# Shaping a nanobody against an AraC-type domain

The target is a bacterial protein containing an AraC-type arabinose-binding/dimerisation domain. The site addressed here is a patch of loops and neighbouring strands, and the binder is a nanobody (VHH).

Target sequence: MIKAYKLYTDATGNSKVVKGYVPDRQHLPAHQLEFKETPSPAAYDWHPAPCLQYVLTLSGQLEFTTSAAQVFLLKPGDVLLAADLTGAGHKWRLLDDTPWRRAYIRLHSLEDAGFIEDQEQDPL

Starting nanobody: QVQLQESGGGLVQAGGSLRLSCAASGNISSINYMGWYRQAPGKEREFVAGIAGSLIAYADSVKGRFTISRDNAKNTVYLQMNSLKPEDTAVYYCAAMKEFEPPLYWGQGTQVTVSS

Residues are numbered sequentially along each chain, without an antibody numbering scheme. All structures and binding outcomes here come from computation, not measurement.

At the start, nanobody Y33, F47, G50, L55 and A57 gather around the target loop running from L85 to A88, while framework residues D60 and K63 hydrogen-bond to the backbone of target T12 and A11. CDR3, the nanobody's third binding loop, covers target Y44, H47, P48, P50 and C51, and its E99 forms a salt bridge with target R106.

Each candidate is built on the current lead, the best design so far, and is compared with it. Substitutions carry forward only when a candidate takes the lead.

## 1. L55I and P103D

What happens when L55I in CDR2 is paired with P103D in CDR3?

Result: The candidate is predicted to bind far more weakly than the starting design. Originally L55 rests against target L85 and P103 grazes target Y44. The candidate has no reliable pose, so its contacts cannot show whether the altered branching or the new charge is responsible.

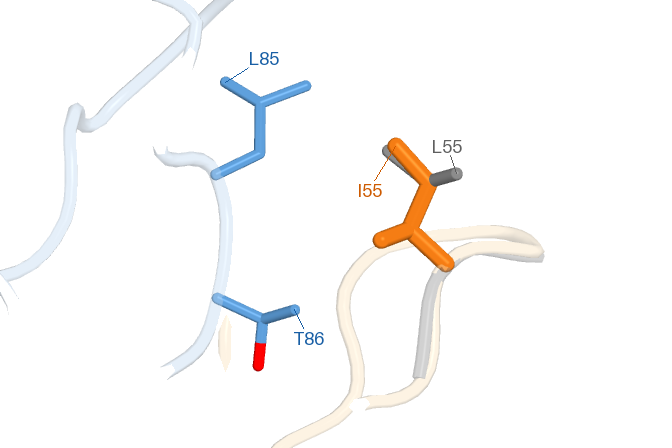
L55I overlaid on the starting pose near target L85 and T86, with the old side chain gray, the new one orange and target residues blue. Only one of the repeated predictions is pictured each time, with dashes for its possible hydrogen bonds; a bond that most other predictions lack is treated as absent in the text.

## 2. I28T, S29F, F100Y and P103N

How does the nanobody fare with I28T and S29F in CDR1, plus F100Y and P103N in CDR3?

Result: It is predicted to bind far more tightly and becomes the current lead, keeping all four substitutions. Y100 lies against target C51 and R106 as phenylalanine did, adding a hydroxyl to a ring that may suit arginine's flat end. Positions 28 and 29 still make no lasting target contact, position 103 still only brushes target Y44, and nanobody M97 loses its packing against target H47. These contacts do not explain the gain, and no single substitution can claim it.

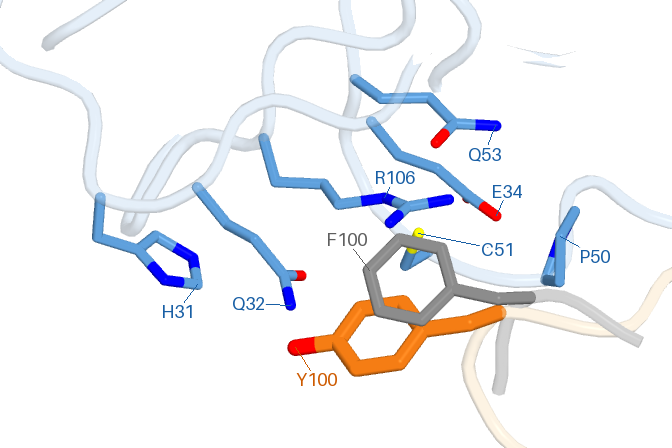
F100Y among target residues including P50, C51 and R106.

## 3. Y33K, L55I, A57N and A59K

What follows from Y33K in CDR1 together with L55I, A57N and A59K in CDR2?

Result: Much weaker binding is predicted, with no dependable pose. In the current lead, Y33 bridges target P48 and T86, L55 and A57 meet target L85 and T86, and A59 skims target T12. A flexible, charged lysine may replace the broad ring poorly, though any of the four changes could contribute.

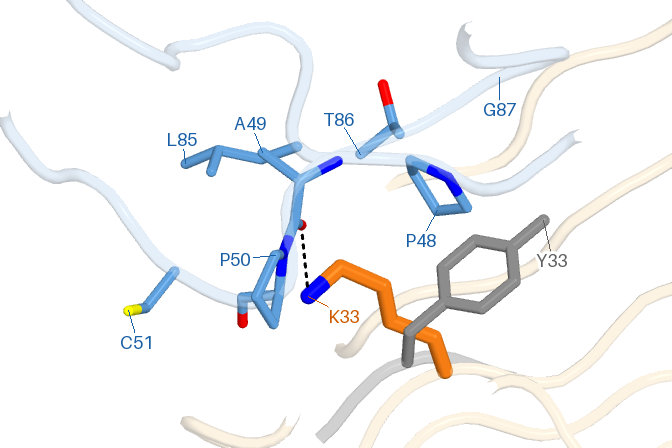
Y33K with target P48 to C51 and L85 to G87.

## 4. L55V, Y100W, E101V and N103W

Does binding change when CDR2 takes L55V and CDR3 takes Y100W, E101V and N103W?

Result: This candidate is expected to bind far more weakly. The lead's L55 and Y100 pack against the target, whereas E101 and N103 hardly reach it. No convincing pose emerges, so crowding by two bulky tryptophans is only a possibility.

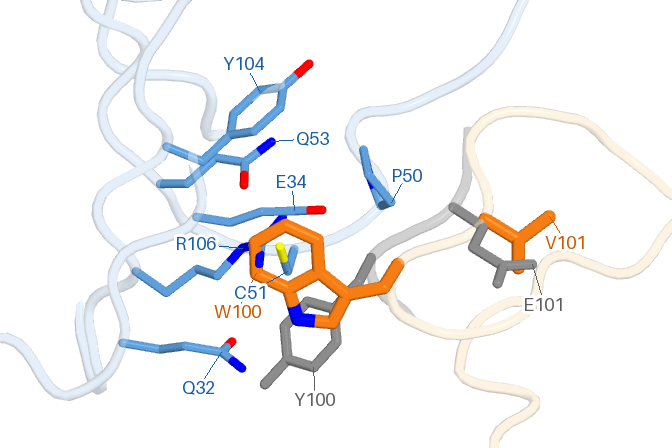
Y100W and E101V superimposed on the lead's pose, near target P50, C51 and R106.

## 5. A52M and L104Y

What do two larger side chains do, A52M in CDR2 and L104Y in CDR3?

Result: The nanobody is predicted to bind much more weakly. Beforehand, A52 just reaches target L85 and L104 leans on target H47; afterwards, the placement is uncertain. One or both positions may lack room for the added bulk.

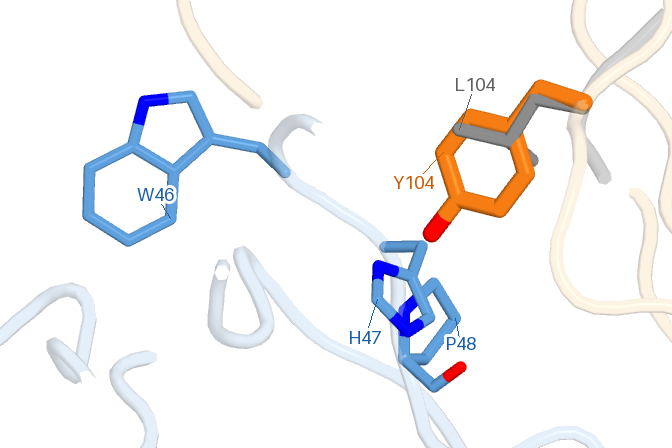
L104Y placed on the lead's pose beside target W46, H47 and P48.

## 6. M97Q, K98Y, E99Q and N103R

How does a CDR3 carrying M97Q, K98Y, E99Q and N103R compare?

Result: Predicted binding is far weaker, and no pose can be trusted. In the current lead, M97 covers target P48 and P50. The other three touch lightly, including E99, which now only grazes target P50 and C51. Polar glutamine plausibly suits two proline rings less well than methionine, but M97Q is not tested alone.

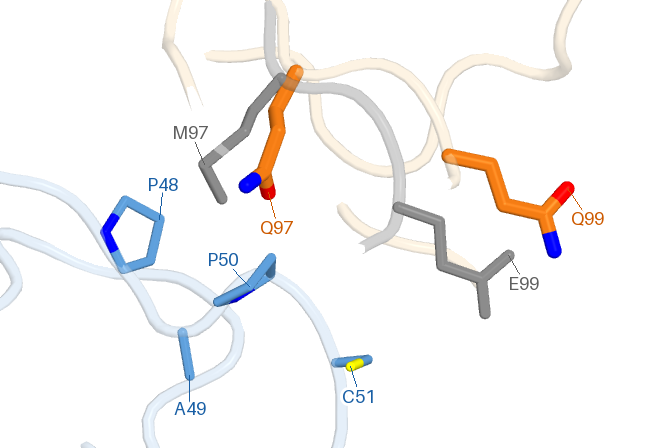
M97Q and E99Q overlaid on the lead's pose along target P48 to C51.

## 7. S30R and E99L

What is the effect of S30R in CDR1 combined with E99L in CDR3?

Result: The candidate is predicted to bind more tightly, and both substitutions pass into the new current lead. Where glutamate only skimmed target P50 and C51, L99 settles against C51. Position 30 has no persistent target contact before or after. A nonpolar leucine beside a largely nonpolar cysteine is a reasonable explanation, although a contribution from S30R cannot be excluded.

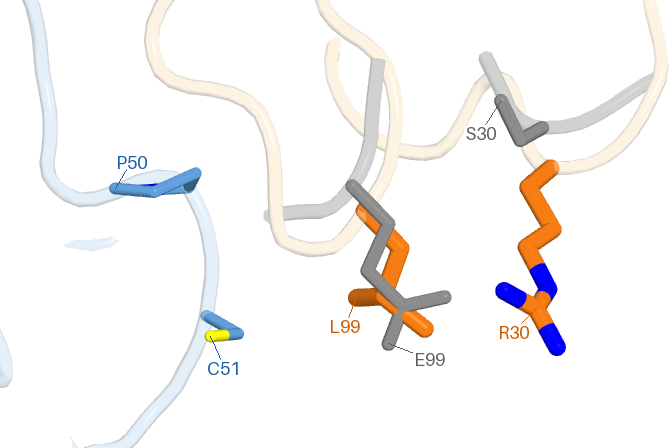
E99L and S30R, shown with target P50 and C51.

## 8. G50V and L104R

Where do G50V in CDR2 and L104R in CDR3 take the design?

Result: It is predicted to bind far more weakly, with no clear placement. Both original residues make backbone hydrogen bonds in the lead, G50 to target T86 and L104 to target Y44, and L104 also contacts target H47. Valine may crowd the close approach that glycine allows, or arginine may replace leucine's packing poorly.

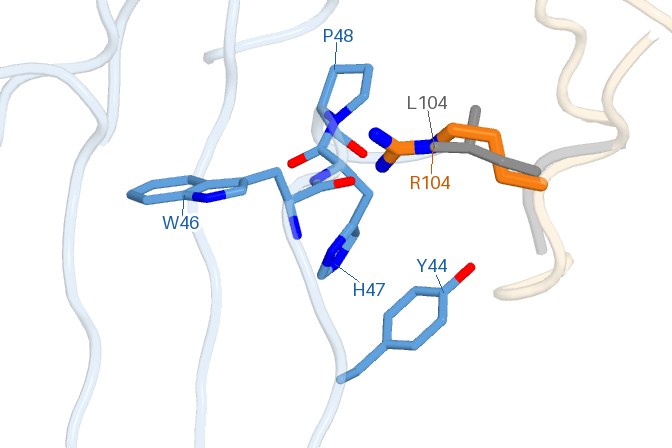
L104R mapped onto the lead's pose with target Y44, W46, H47 and P48.

## 9. N32D, K98S, Y100L and L104W

What if N32D in CDR1 accompanies K98S, Y100L and L104W in CDR3?

Result: The prediction is for much weaker binding. N32 and K98 only brush target P50 in the lead, while Y100 meets target C51 and R106 and L104 meets target H47. Reshaping those two packing residues may be the larger disturbance, but there is no reliable pose to check.

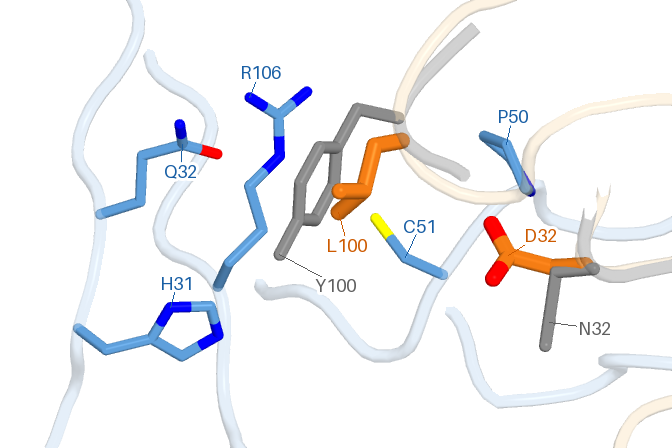
Y100L and N32D set on the lead's pose near target P50, C51 and R106.

## 10. Y33R, G50K, Y58I and A59G

How does the design respond to Y33R in CDR1 with G50K, Y58I and A59G in CDR2?

Result: It is expected to bind far more weakly, and its position on the target is unresolved. The lead's Y33 and G50 both engage target T86, while Y58 and A59 lightly touch the region around target T12. Two long, positive side chains converging on an uncharged surface could be hard to accommodate.

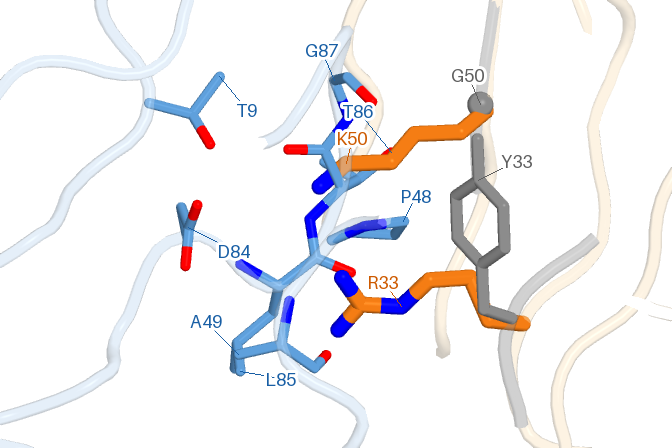
Y33R and G50K superimposed on the lead's pose near target P48, L85, T86 and G87.

## 11. Y100L and P102V

What comes of two aliphatic replacements in CDR3, Y100L and P102V?

Result: Binding is predicted to be far weaker, with no trustworthy pose. In the lead, Y100 lies against target C51 and R106, and P102 contacts target P50 while its backbone hydrogen-bonds to target Y44. Losing the aromatic face, or the proline rigidity that may position this backbone, could account for the drop.

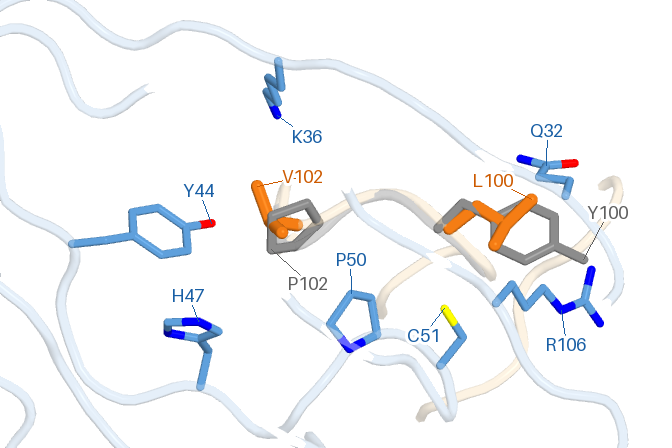
Y100L and P102V with target residues including Y44, P50, C51 and R106.

## 12. G50I, I51L, E101Y and L104V

Which way does binding move with G50I and I51L in CDR2, plus E101Y and L104V in CDR3?

Result: This candidate is predicted to bind much more weakly and cannot be placed with confidence. I51 and E101 are marginal contacts in the lead, whereas G50 and L104 hydrogen-bond to target T86 and Y44. Isoleucine and valine branch close to the backbone and might disturb those bonds.

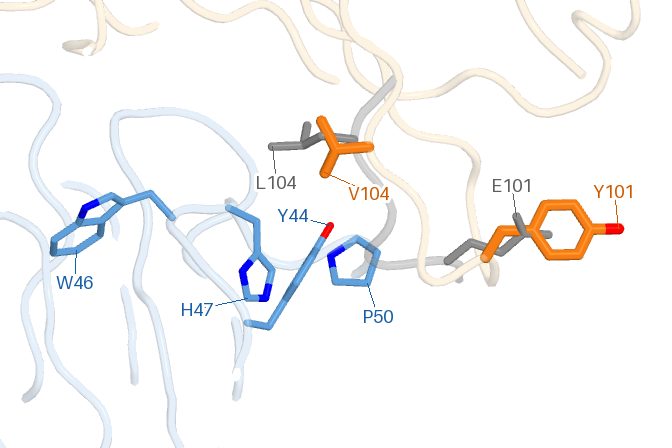
L104V and E101Y overlaid on the lead's pose with target Y44, W46, H47 and P50.

## 13. N32L, L55F, I56F and L104H

What about N32L in CDR1, L55F and I56F in CDR2, and L104H in CDR3?

Result: Far weaker binding is expected. The lead's L55 and L104 fit against target L85 and H47, while N32 and I56 make only glancing contact. Flat rings may fit poorly where the leucines sit, though the candidate's own contacts are uncertain.

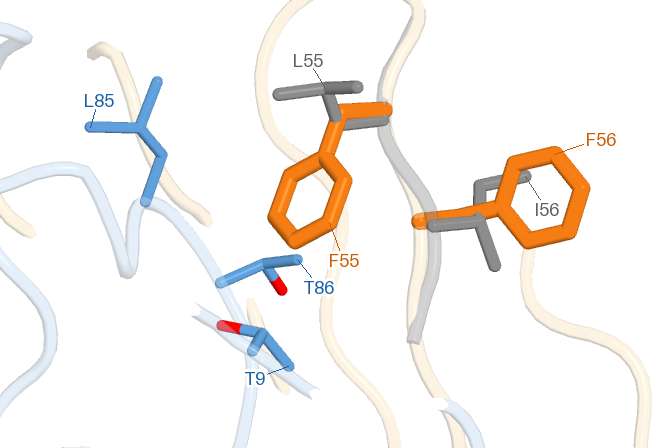
L55F and I56F placed on the lead's pose beside target T9, L85 and T86.

## 14. Y33F and G50S

What happens when Y33F removes a hydroxyl from CDR1 and G50S adds one to CDR2?

Result: The candidate is predicted to bind more weakly, so the current lead stays. F33 preserves the packing against target P48 and T86. At position 50, glycine's backbone hydrogen bond to target T86 gives way to a bond from serine to the backbone of target G87. That exchange may be unfavorable, or the tyrosine hydroxyl may matter in a way the contacts miss.

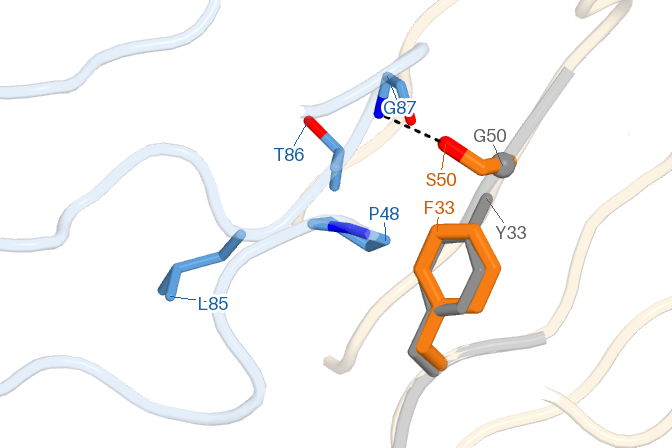
Y33F and G50S with target P48, L85, T86 and G87.

## 15. N32M, L55S, Y100W and L104I

How do N32M in CDR1, L55S in CDR2, and Y100W and L104I in CDR3 perform together?

Result: The nanobody is predicted to bind far more weakly and lacks a well-defined pose. Serine offers little of the nonpolar surface that L55 presents to target L85, and tryptophan may be too large for Y100's place against target C51 and R106. Neither idea is tested separately.

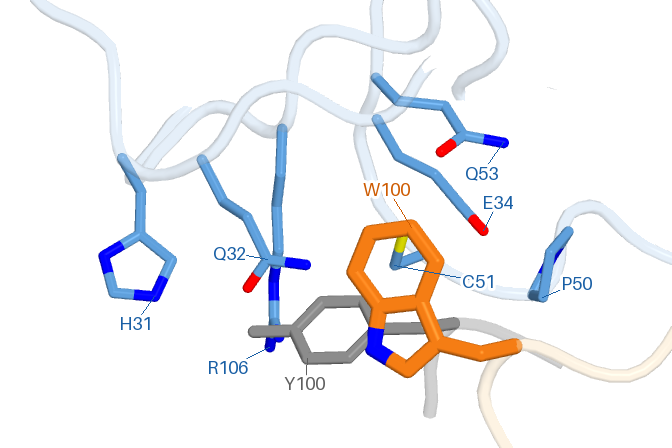
Y100W amid target residues including Q32, P50, C51 and R106.

## 16. N32K, L55T, P102Y and L104F

What is the outcome of N32K in CDR1 and L55T in CDR2, alongside P102Y and L104F in CDR3?

Result: Modelled binding is much weaker, with no dependable placement. Both P102 and L104 hydrogen-bond to target Y44 through their backbones in the lead. Two aromatic replacements might reshape this stretch, while threonine shortens the side chain facing target L85.

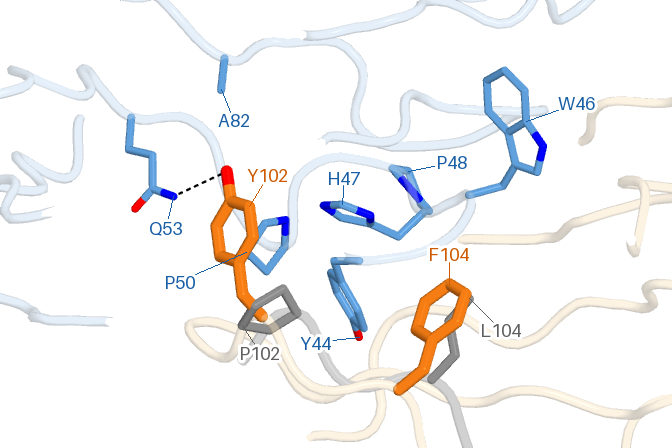
P102Y and L104F near target Y44, W46, H47 and P50.

## 17. Y33F, I51L, Y58S and P102I

Does the picture change with Y33F in CDR1, I51L and Y58S in CDR2, and P102I in CDR3?

Result: This combination is predicted to bind far more weakly, and its pose is unclear. In the lead, I51 and Y58 touch the target lightly, while P102 engages target Y44 and P50. Since F33 retains its packing in candidate 14, the lost proline is a plausible suspect, though unproven.

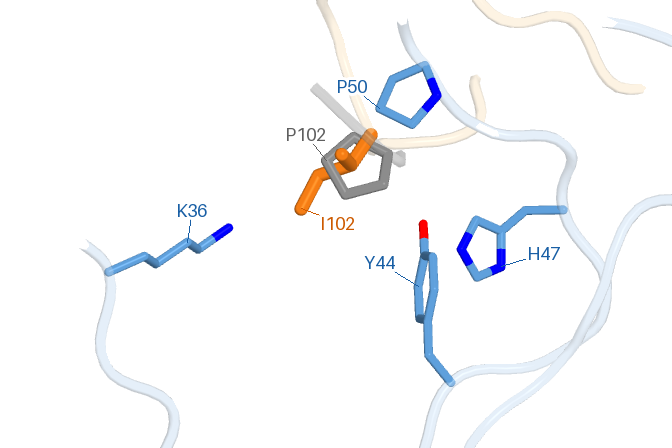
P102I with target K36, Y44, H47 and P50.

## 18. N32T and L104N

What do N32T in CDR1 and L104N in CDR3 bring?

Result: The candidate is expected to bind much more weakly, with no reliable pose. The lead's N32 scarcely reaches target P50, whereas L104 engages target Y44 and H47. Asparagine roughly resembles leucine in shape but is polar, so lost nonpolar packing may be involved.

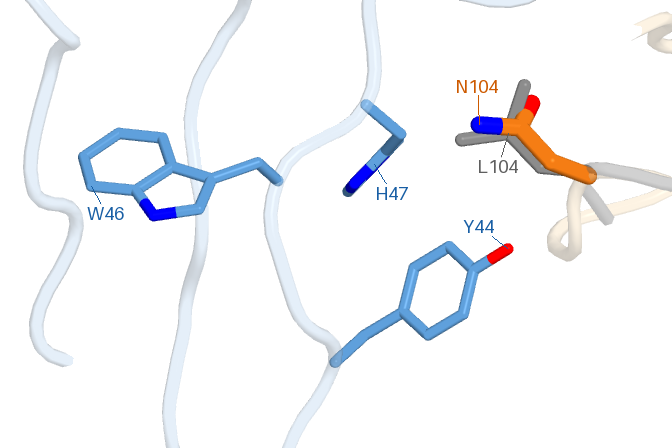
L104N mapped onto the lead's pose beside target Y44, W46 and H47.

## The resulting design

Candidate 7 is the best overall, carrying I28T, S29F, S30R, E99L, F100Y and P103N. It is predicted to bind far more tightly than the starting nanobody, and its interface is modelled with confidence.

Final sequence: QVQLQESGGGLVQAGGSLRLSCAASGNTFRINYMGWYRQAPGKEREFVAGIAGSLIAYADSVKGRFTISRDNAKNTVYLQMNSLKPEDTAVYYCAAMKLYEPNLYWGQGTQVTVSS

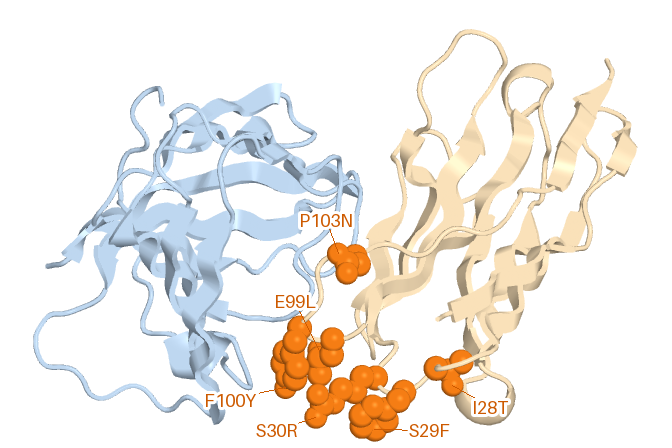
The whole final complex, with the target pale blue, the nanobody pale orange and side chains that differ from the start as orange spheres.

## What this target wants from a binder

The predictions favor close, largely nonpolar packing supported by backbone hydrogen bonds. Around the target's L85 to A88 loop, that means aromatic rings at nanobody Y33 and F47, leucine at 55, a small alanine at 57 and glycine at 50. Nanobody D60 and K63 supply polar links to target T12 and A11, although they, like F47, are never varied.

In CDR3, the favored arrangement puts methionine at 97 over target P48 and P50, leucine at 99 against target C51, and tyrosine at 100 against target C51 and R106. Nanobody P102 and L104 pack against target P50 and H47 while their backbones bond to target Y44. The starting salt bridge to target R106 appears dispensable.

The predictions disfavor candidates that add a side chain at nanobody position 50, put a positive charge at 33, replace Y100 with leucine or tryptophan, or alter L55, P102 or L104, even conservatively. Because every candidate changes several residues, these cautions rest on combinations. They suggest preserving the packing core and exploring its edges, where most of the retained substitutions lie.